# Minibinder substitutions against a Chloroflexota cyclic nucleotide-binding domain

The target is a cyclic nucleotide-binding domain-containing protein from Chloroflexota. Its site is mostly helical, with a hydrophobic surface that includes Val64, Phe90, Leu104, Met105, Leu108 and Leu112, and charged residues such as Asp65, Arg87 and Arg95.

Target sequence: MAASPKFRQRYGKSQVIFEEGSIGSEMYLIHSGRVLLSVRRNETEQTPLVVLNPGDFFGEMALVDDSPRSTTAAAVEDDTELIVIDRPRFLFMVRQQPEFALSLMHTLCQRLRDMDKRLSPDGASS

Starting binder, 88 residues in four helices: SNDEDEEEQEVAALFILFLLKLYQIKLENGGKISDEKIQKEFKKFLIKNGFDPSKYTFKSLFEILLKMFKNYPKVYEVIKKLKKIFLQ

Computed backbone of the complex, before any changes:
Amino acid sequence: MAASPKFRQRYGKSQVIFEEGSIGSEMYLIHSGRVLLSVRRNETEQTPLVVLNPGDFFGEMALVDDSPRSTTAAAVEDDTELIVIDRPRFLFMVRQQPEFALSLMHTLCQRLRDMDKRLSPDGASS
Amino acid sequence: SNDEDEEEQEVAALFILFLLKLYQIKLENGGKISDEKIQKEFKKFLIKNGFDPSKYTFKSLFEILLKMFKNYPKVYEVIKKLKKIFLQ
Repeated sequence: MAASPKFRQRYGKSQVIFEEGSIGSEMYLIHSGRVLLSVRRNETEQTPLVVLNPGDFFGEMALVDDSPRSTTAAAVEDDTELIVIDRPRFLFMVRQQPEFALSLMHTLCQRLRDMDKRLSPDGASS
Repeated sequence: SNDEDEEEQEVAALFILFLLKLYQIKLENGGKISDEKIQKEFKKFLIKNGFDPSKYTFKSLFEILLKMFKNYPKVYEVIKKLKKIFLQ
């Protein structure tokens, strides 16, 4: 089901979606393109953390608590499309689209596996 | 449609995001997280999101997730592993 135009945003290469330390209330789902998450190393340098792909989400902590953004998110390439999901829309999607909760769990599973790989460089662990 | 079923779906979905947060905290602290920290974060999660702390427990939300995903073996096994990590 396509998101309405109000909740769809398109970004160009290197365009910032949000900055570390800012206050936001939305998570984002990547429909196409890629997003880089980074953190400030100092006043002039950023440390890249991860590049996210279509089907990934980010910024979800804004739906769990009111913490400032812990990373800077920027589009890696032109024509990066994001679906913007604030809390009312998140709860609406949960109620109206039973497969949405399953997609959240699939994403959670993928991220936990990726986190385990970073801690266990053996590569043999699943 | 049952308002309790809808609330359960909402809290379960937000709980999925909460589990991601909790796992991140564990990783940032050398693979350790105390039961006290877990319960403190869980209570804050419920209150912040408008859920009654006397209605939901950390354990009962895992049981809700297991029931919800019983027909999705890959997901079900991940939920079981997370339950072992945080409830043992």

All structures and outcomes here are model predictions, untested by experiment. Each mutant is compared with the parent, the best design up to that point.

## Glu6 to Phe and Gln9 to Ser

In binder helix 1, Glu6 forms a salt bridge with target Arg95, while Gln9 grazes target Val94 and Arg95. Predicted affinity is essentially unchanged, and the parent stays. Phe6 only brushes target Arg87, and Ser9 remains peripheral. The lost salt bridge seems dispensable, perhaps because binder Glu10 also pairs with Arg95.

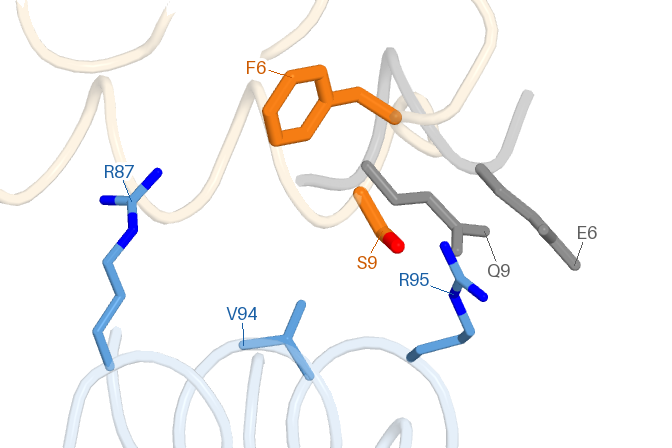
Glu6 to Phe and Gln9 to Ser near target Arg87, Val94 and Arg95, with the old binder overlaid on the new pose, old side chains gray, new ones orange and target residues blue. The close-ups each come from a single predicted structure, whose polar contacts are dashed; a bond that most other predictions lack is treated as absent in the text.

## Ile16 to Phe

Ile16, in helix 1, packs against target Leu104, Met105 and Leu108. The mutant is predicted to bind about as tightly as the parent, which is kept. The ring trades Leu104 for target Cys109, apparently exchanging one hydrophobic contact for an equivalent one.

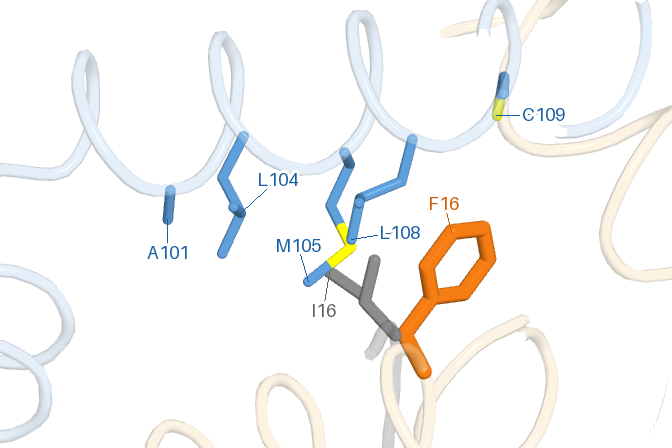
Ile16 to Phe beside target Leu104, Met105, Leu108 and Cys109.

## Phe18 to Ile

Phe18, also in helix 1, rests on target Val64. With isoleucine the modelled interaction gets stronger, and this mutant becomes the parent. Ile18 has no persistent target contact, so local packing does not explain the gain. The pose shifts, however: binder Gln9 now hydrogen-bonds to target Arg95, and binder Phe69 and Tyr72 reach target Val94 and Pro98, respectively.

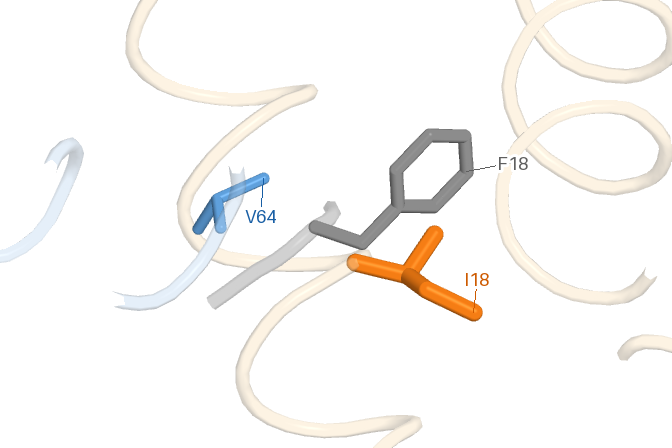
Phe18 to Ile near target Val64.

## Ile16 to Thr and Lys74 to His

Ile16 now touches target Leu104 and Met105, and Lys74, in helix 4, lies against target Leu102. Predicted affinity is lower, so neither substitution is kept. Thr16 retains only Met105, and His74 merely skims target His106. A small polar residue may suit the greasy patch at 16 poorly, but either change could be responsible.

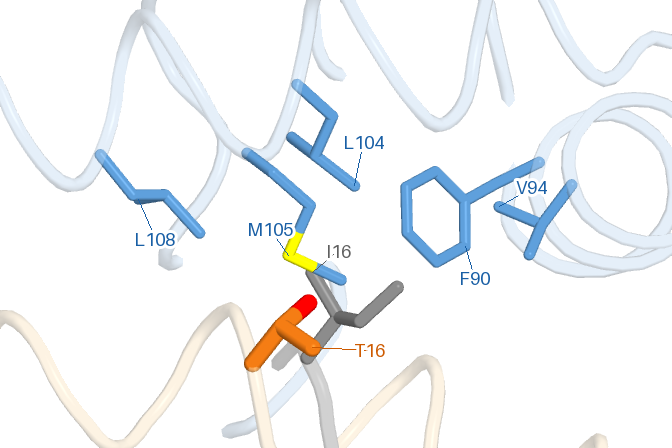
Ile16 to Thr near target Leu104, Met105 and Leu108.

## Val75 to Ile and Leu87 to Ile

In helix 4, Val75 contacts target Pro98 and Leu102, whereas Leu87 makes no lasting contact. This mutant is predicted to bind more weakly and is set aside. Ile75 keeps Leu102 but swaps Pro98 for target Met105, and Ile87 stays off the interface. The extra bulk at 75 may disturb the fit, though its effect is not isolated.

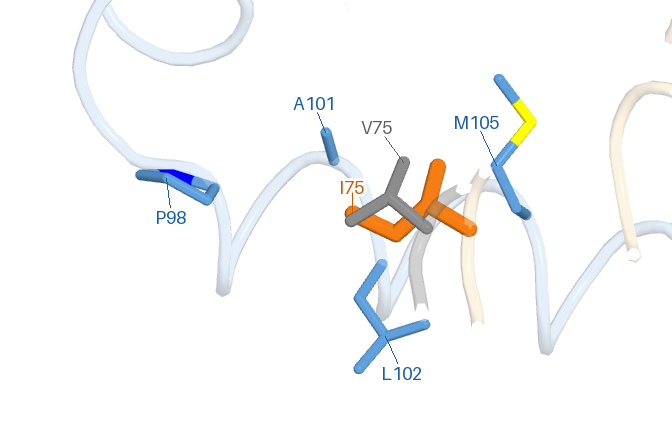
Val75 to Ile among target Pro98, Ala101, Leu102 and Met105.

## Gln9 to Val and Leu82 to Met

Gln9 hydrogen-bonds to target Arg95, and Leu82, in helix 4, packs on target Met105, Leu108 and Cys109. The modelled interaction gets much weaker, leaving the parent in place. Valine cannot make that side-chain hydrogen bond, and in a shifted pose Met82 touches only target Leu112. Both losses plausibly contribute.

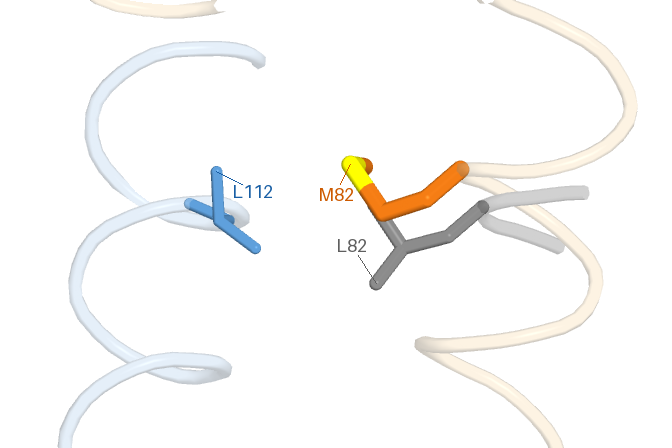
Leu82 to Met near target Leu112, with the old binder overlaid on the new pose.

## Leu20 to Phe and Gln39 to Asn

Leu20, in helix 1, meets target Phe57, Glu60 and Leu108; Gln39, in helix 2, has no stable target contact. Predicted affinity is higher, and both substitutions enter the parent. Phe20 spans target Phe57, Leu104, Thr107, Leu108 and Arg111, while binder Leu14 and Ile18 gain contact with target Val64. Because Asn39 remains off the interface, fuller packing by the ring is the likelier cause, although neither substitution is tried alone.

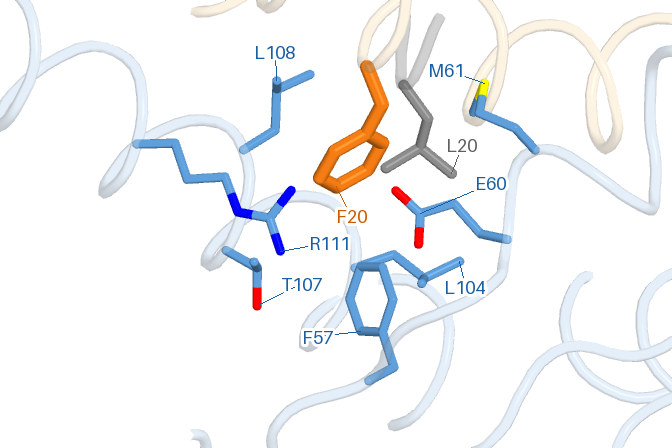
Leu20 to Phe among target Phe57, Glu60, Leu104, Thr107, Leu108 and Arg111.

## Leu17 to Phe and Tyr23 to Glu

Along helix 1, Leu17 sits against target Glu60, Leu63, Val64 and Phe90, and Tyr23 against target Leu108, Arg111, Leu112 and Met115. The mutant is predicted to bind far more weakly and is dropped. Phe17 loses Glu60, and binder Leu14 and Ile18 leave Val64. Glu23 keeps the same neighbours but brings charge to a largely nonpolar patch. Crowding, charge or both may be to blame.

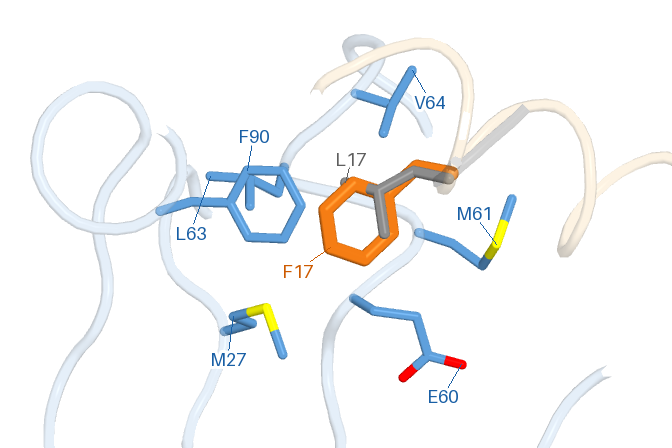
Leu17 to Phe beside target Glu60, Leu63, Val64 and Phe90.

## Leu17 to Val

Here Leu17 alone changes, at its contact with target Glu60, Leu63, Val64 and Phe90. Predicted affinity is much lower, so leucine stays. The pose moves, and Val17 exchanges Leu63 and Phe90 for target Met61 and Leu104. The pocket appears to suit leucine's length and shape, which the shorter, beta-branched valine cannot reproduce.

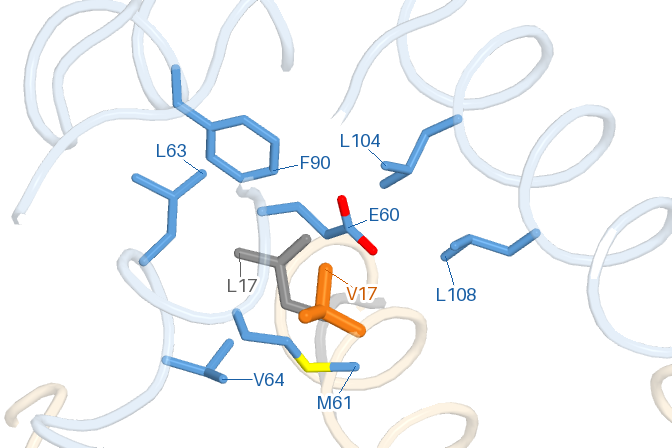
Leu17 to Val near target Met61, Leu63, Val64, Phe90 and Leu104.

## Tyr72 to Phe

Tyr72, in the loop before helix 4, leans on target Pro98. Removing its hydroxyl makes the modelled interaction much weaker, and tyrosine is retained. Phe72 no longer holds onto the target, and binder Gln9 and Glu10 lose their links to target Arg95 and Arg87. The hydroxyl may help position the loop, but it has no evident hydrogen-bond partner on the target.

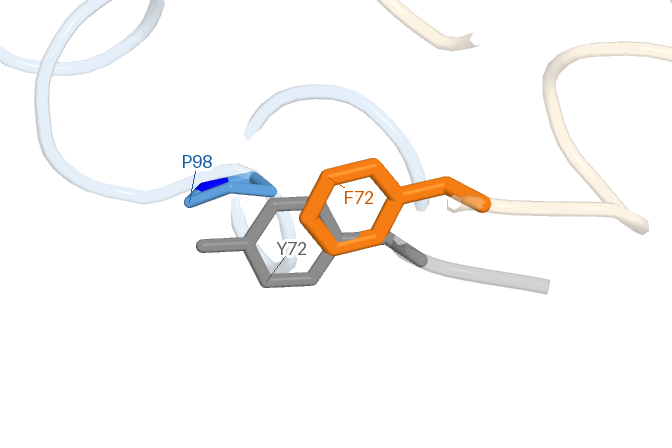
Tyr72 to Phe near target Pro98.

## Ile18 to Phe

Ile18, now touching target Val64, reverts to its starting identity. Predicted affinity holds about level, and the parent keeps isoleucine. Phe18 only grazes Val64. Isoleucine's earlier advantage thus seems to depend on context, fading once Phe20 and Asn39 are present.

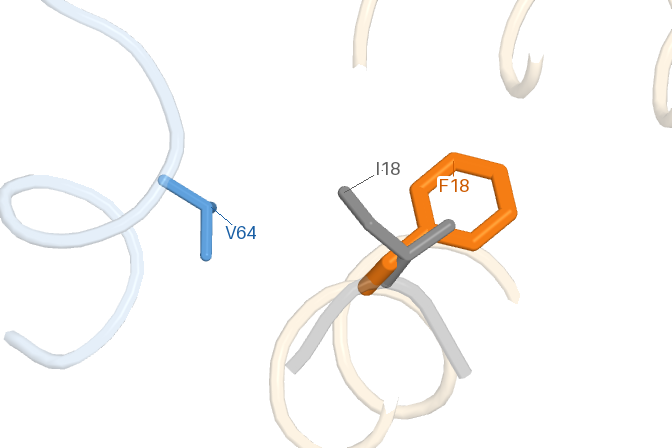
Ile18 to Phe beside target Val64.

## Lys81 to Glu

Lys81, in helix 4, has no sustained contact with the target. The charge reversal is predicted to bind much more weakly and is discarded. Glu81 gains contact with target Cys109, yet the distant salt bridge between binder Glu10 and target Arg87 disappears. The local contacts offer no clear explanation.

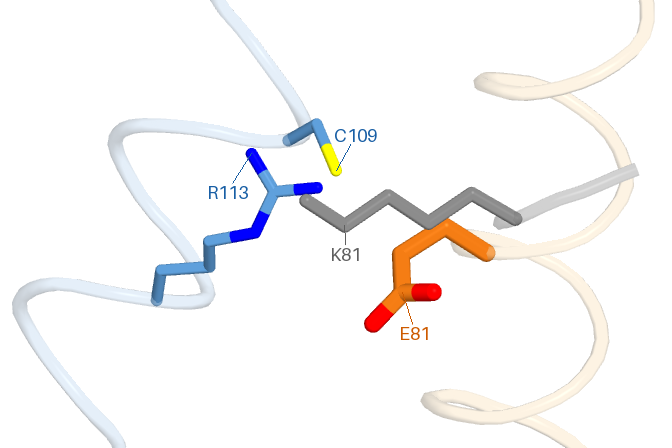
Lys81 to Glu near target Cys109 and Arg113.

## Lys74 to Met

Lys74 packs on target Leu102. With methionine, predicted affinity is far lower, so the parent stands. Met74 contacts target Arg113 instead, and binder Phe20 loses target Phe57. Lysine's long chain and charged tip may together help seat helix 4, which would also fit the histidine mutant.

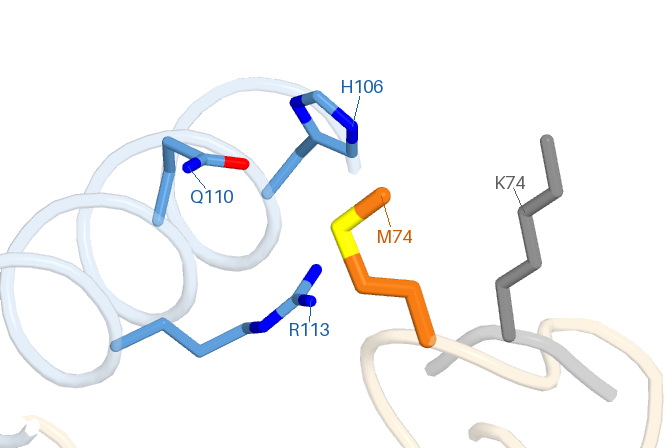
Lys74 to Met near target His106, Gln110 and Arg113, with the old binder overlaid on the new pose.

## Phe69 to Gln

Phe69, in helix 3, covers target Ala101. The modelled interaction becomes far weaker, and phenylalanine is kept. Gln69 touches target Met105 instead; a flexible, polar amide is probably a poor replacement for a ring on this nonpolar surface.

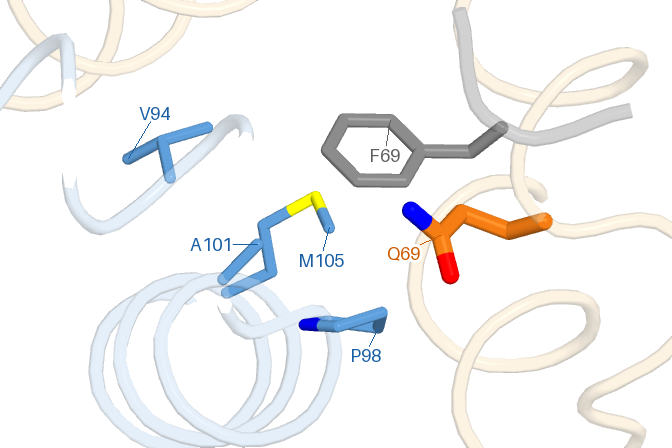
Phe69 to Gln among target Val94, Pro98, Ala101 and Met105.

## Leu14 to Ile and Phe20 to Tyr

In helix 1, Leu14 contacts target Val64, Arg87, Phe90 and Leu91, while Phe20 fills the space between target Phe57 and Leu108. Predicted affinity is much lower, and neither substitution survives. Ile14 loses all steady target contact. Tyr20 hydrogen-bonds to the backbone of target Leu104 and Leu108 but gives up Phe57 and Thr107. The new bonds apparently cannot offset the packing lost across the two positions.

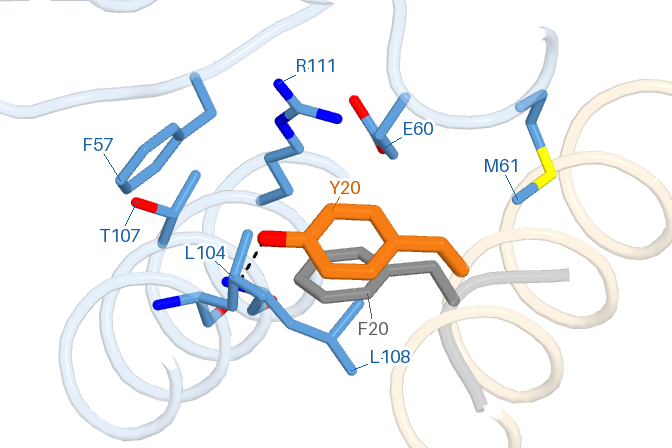
Phe20 to Tyr among target Phe57, Leu104, Thr107, Leu108 and Arg111.

## Lys74 to Glu and Phe86 to Asn

In helix 4, Lys74 touches target Leu102 and Phe86 touches target Leu112. This mutant is predicted to bind far more weakly and is not adopted. Glu74 still reaches Leu102, but Asn86 and binder Lys26 lose Leu112. Uncovering that leucine may be costly, as may losing the positive charge at 74.

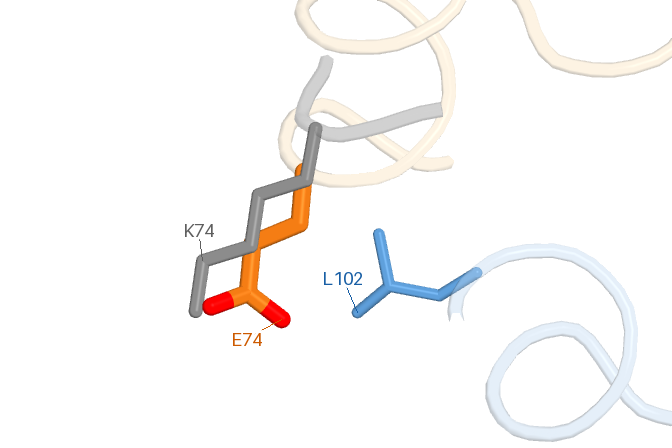
Lys74 to Glu beside target Leu102.

## The final design

The best design carries Phe18 to Ile, Leu20 to Phe and Gln39 to Asn. Its interface is modelled with confidence, and its predicted affinity is much higher than that of the starting binder.

Final sequence: SNDEDEEEQEVAALFILILFKLYQIKLENGGKISDEKINKEFKKFLIKNGFDPSKYTFKSLFEILLKMFKNYPKVYEVIKKLKKIFLQ

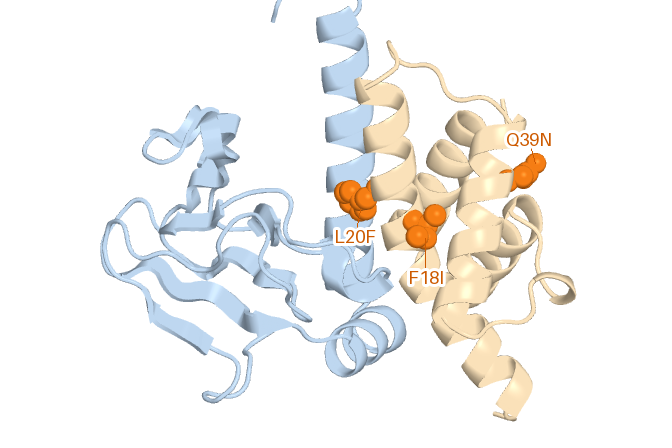
The final complex, with the target pale blue, the binder pale orange and side chains that differ from the start shown as orange spheres.

## What this target wants

The predictions favor a closely fitted hydrophobic face on binder helix 1: leucine at 17 against target Leu63 and Phe90 and, judging from paired substitutions, leucine at 14, phenylalanine at 20 and tyrosine at 23. Positions 16 and 18 each accept isoleucine or phenylalanine in at least one background. At the rim, binder Gln9, Glu10 and Lys21 pair with target Arg95, Arg87 and Asp65, respectively.

Further along, single substitutions support keeping binder Phe69, Tyr72, Lys74 and Lys81. With less certainty, the models favor nonpolar Val75, Leu82 and Phe86 along the target surface from Pro98 to Leu112. They argue against shortening position 17, replacing either lysine, or putting polar side chains on the hydrophobic patches. Even conservative swaps deserve caution, since removing a single hydroxyl at 72 sharply lowers predicted affinity.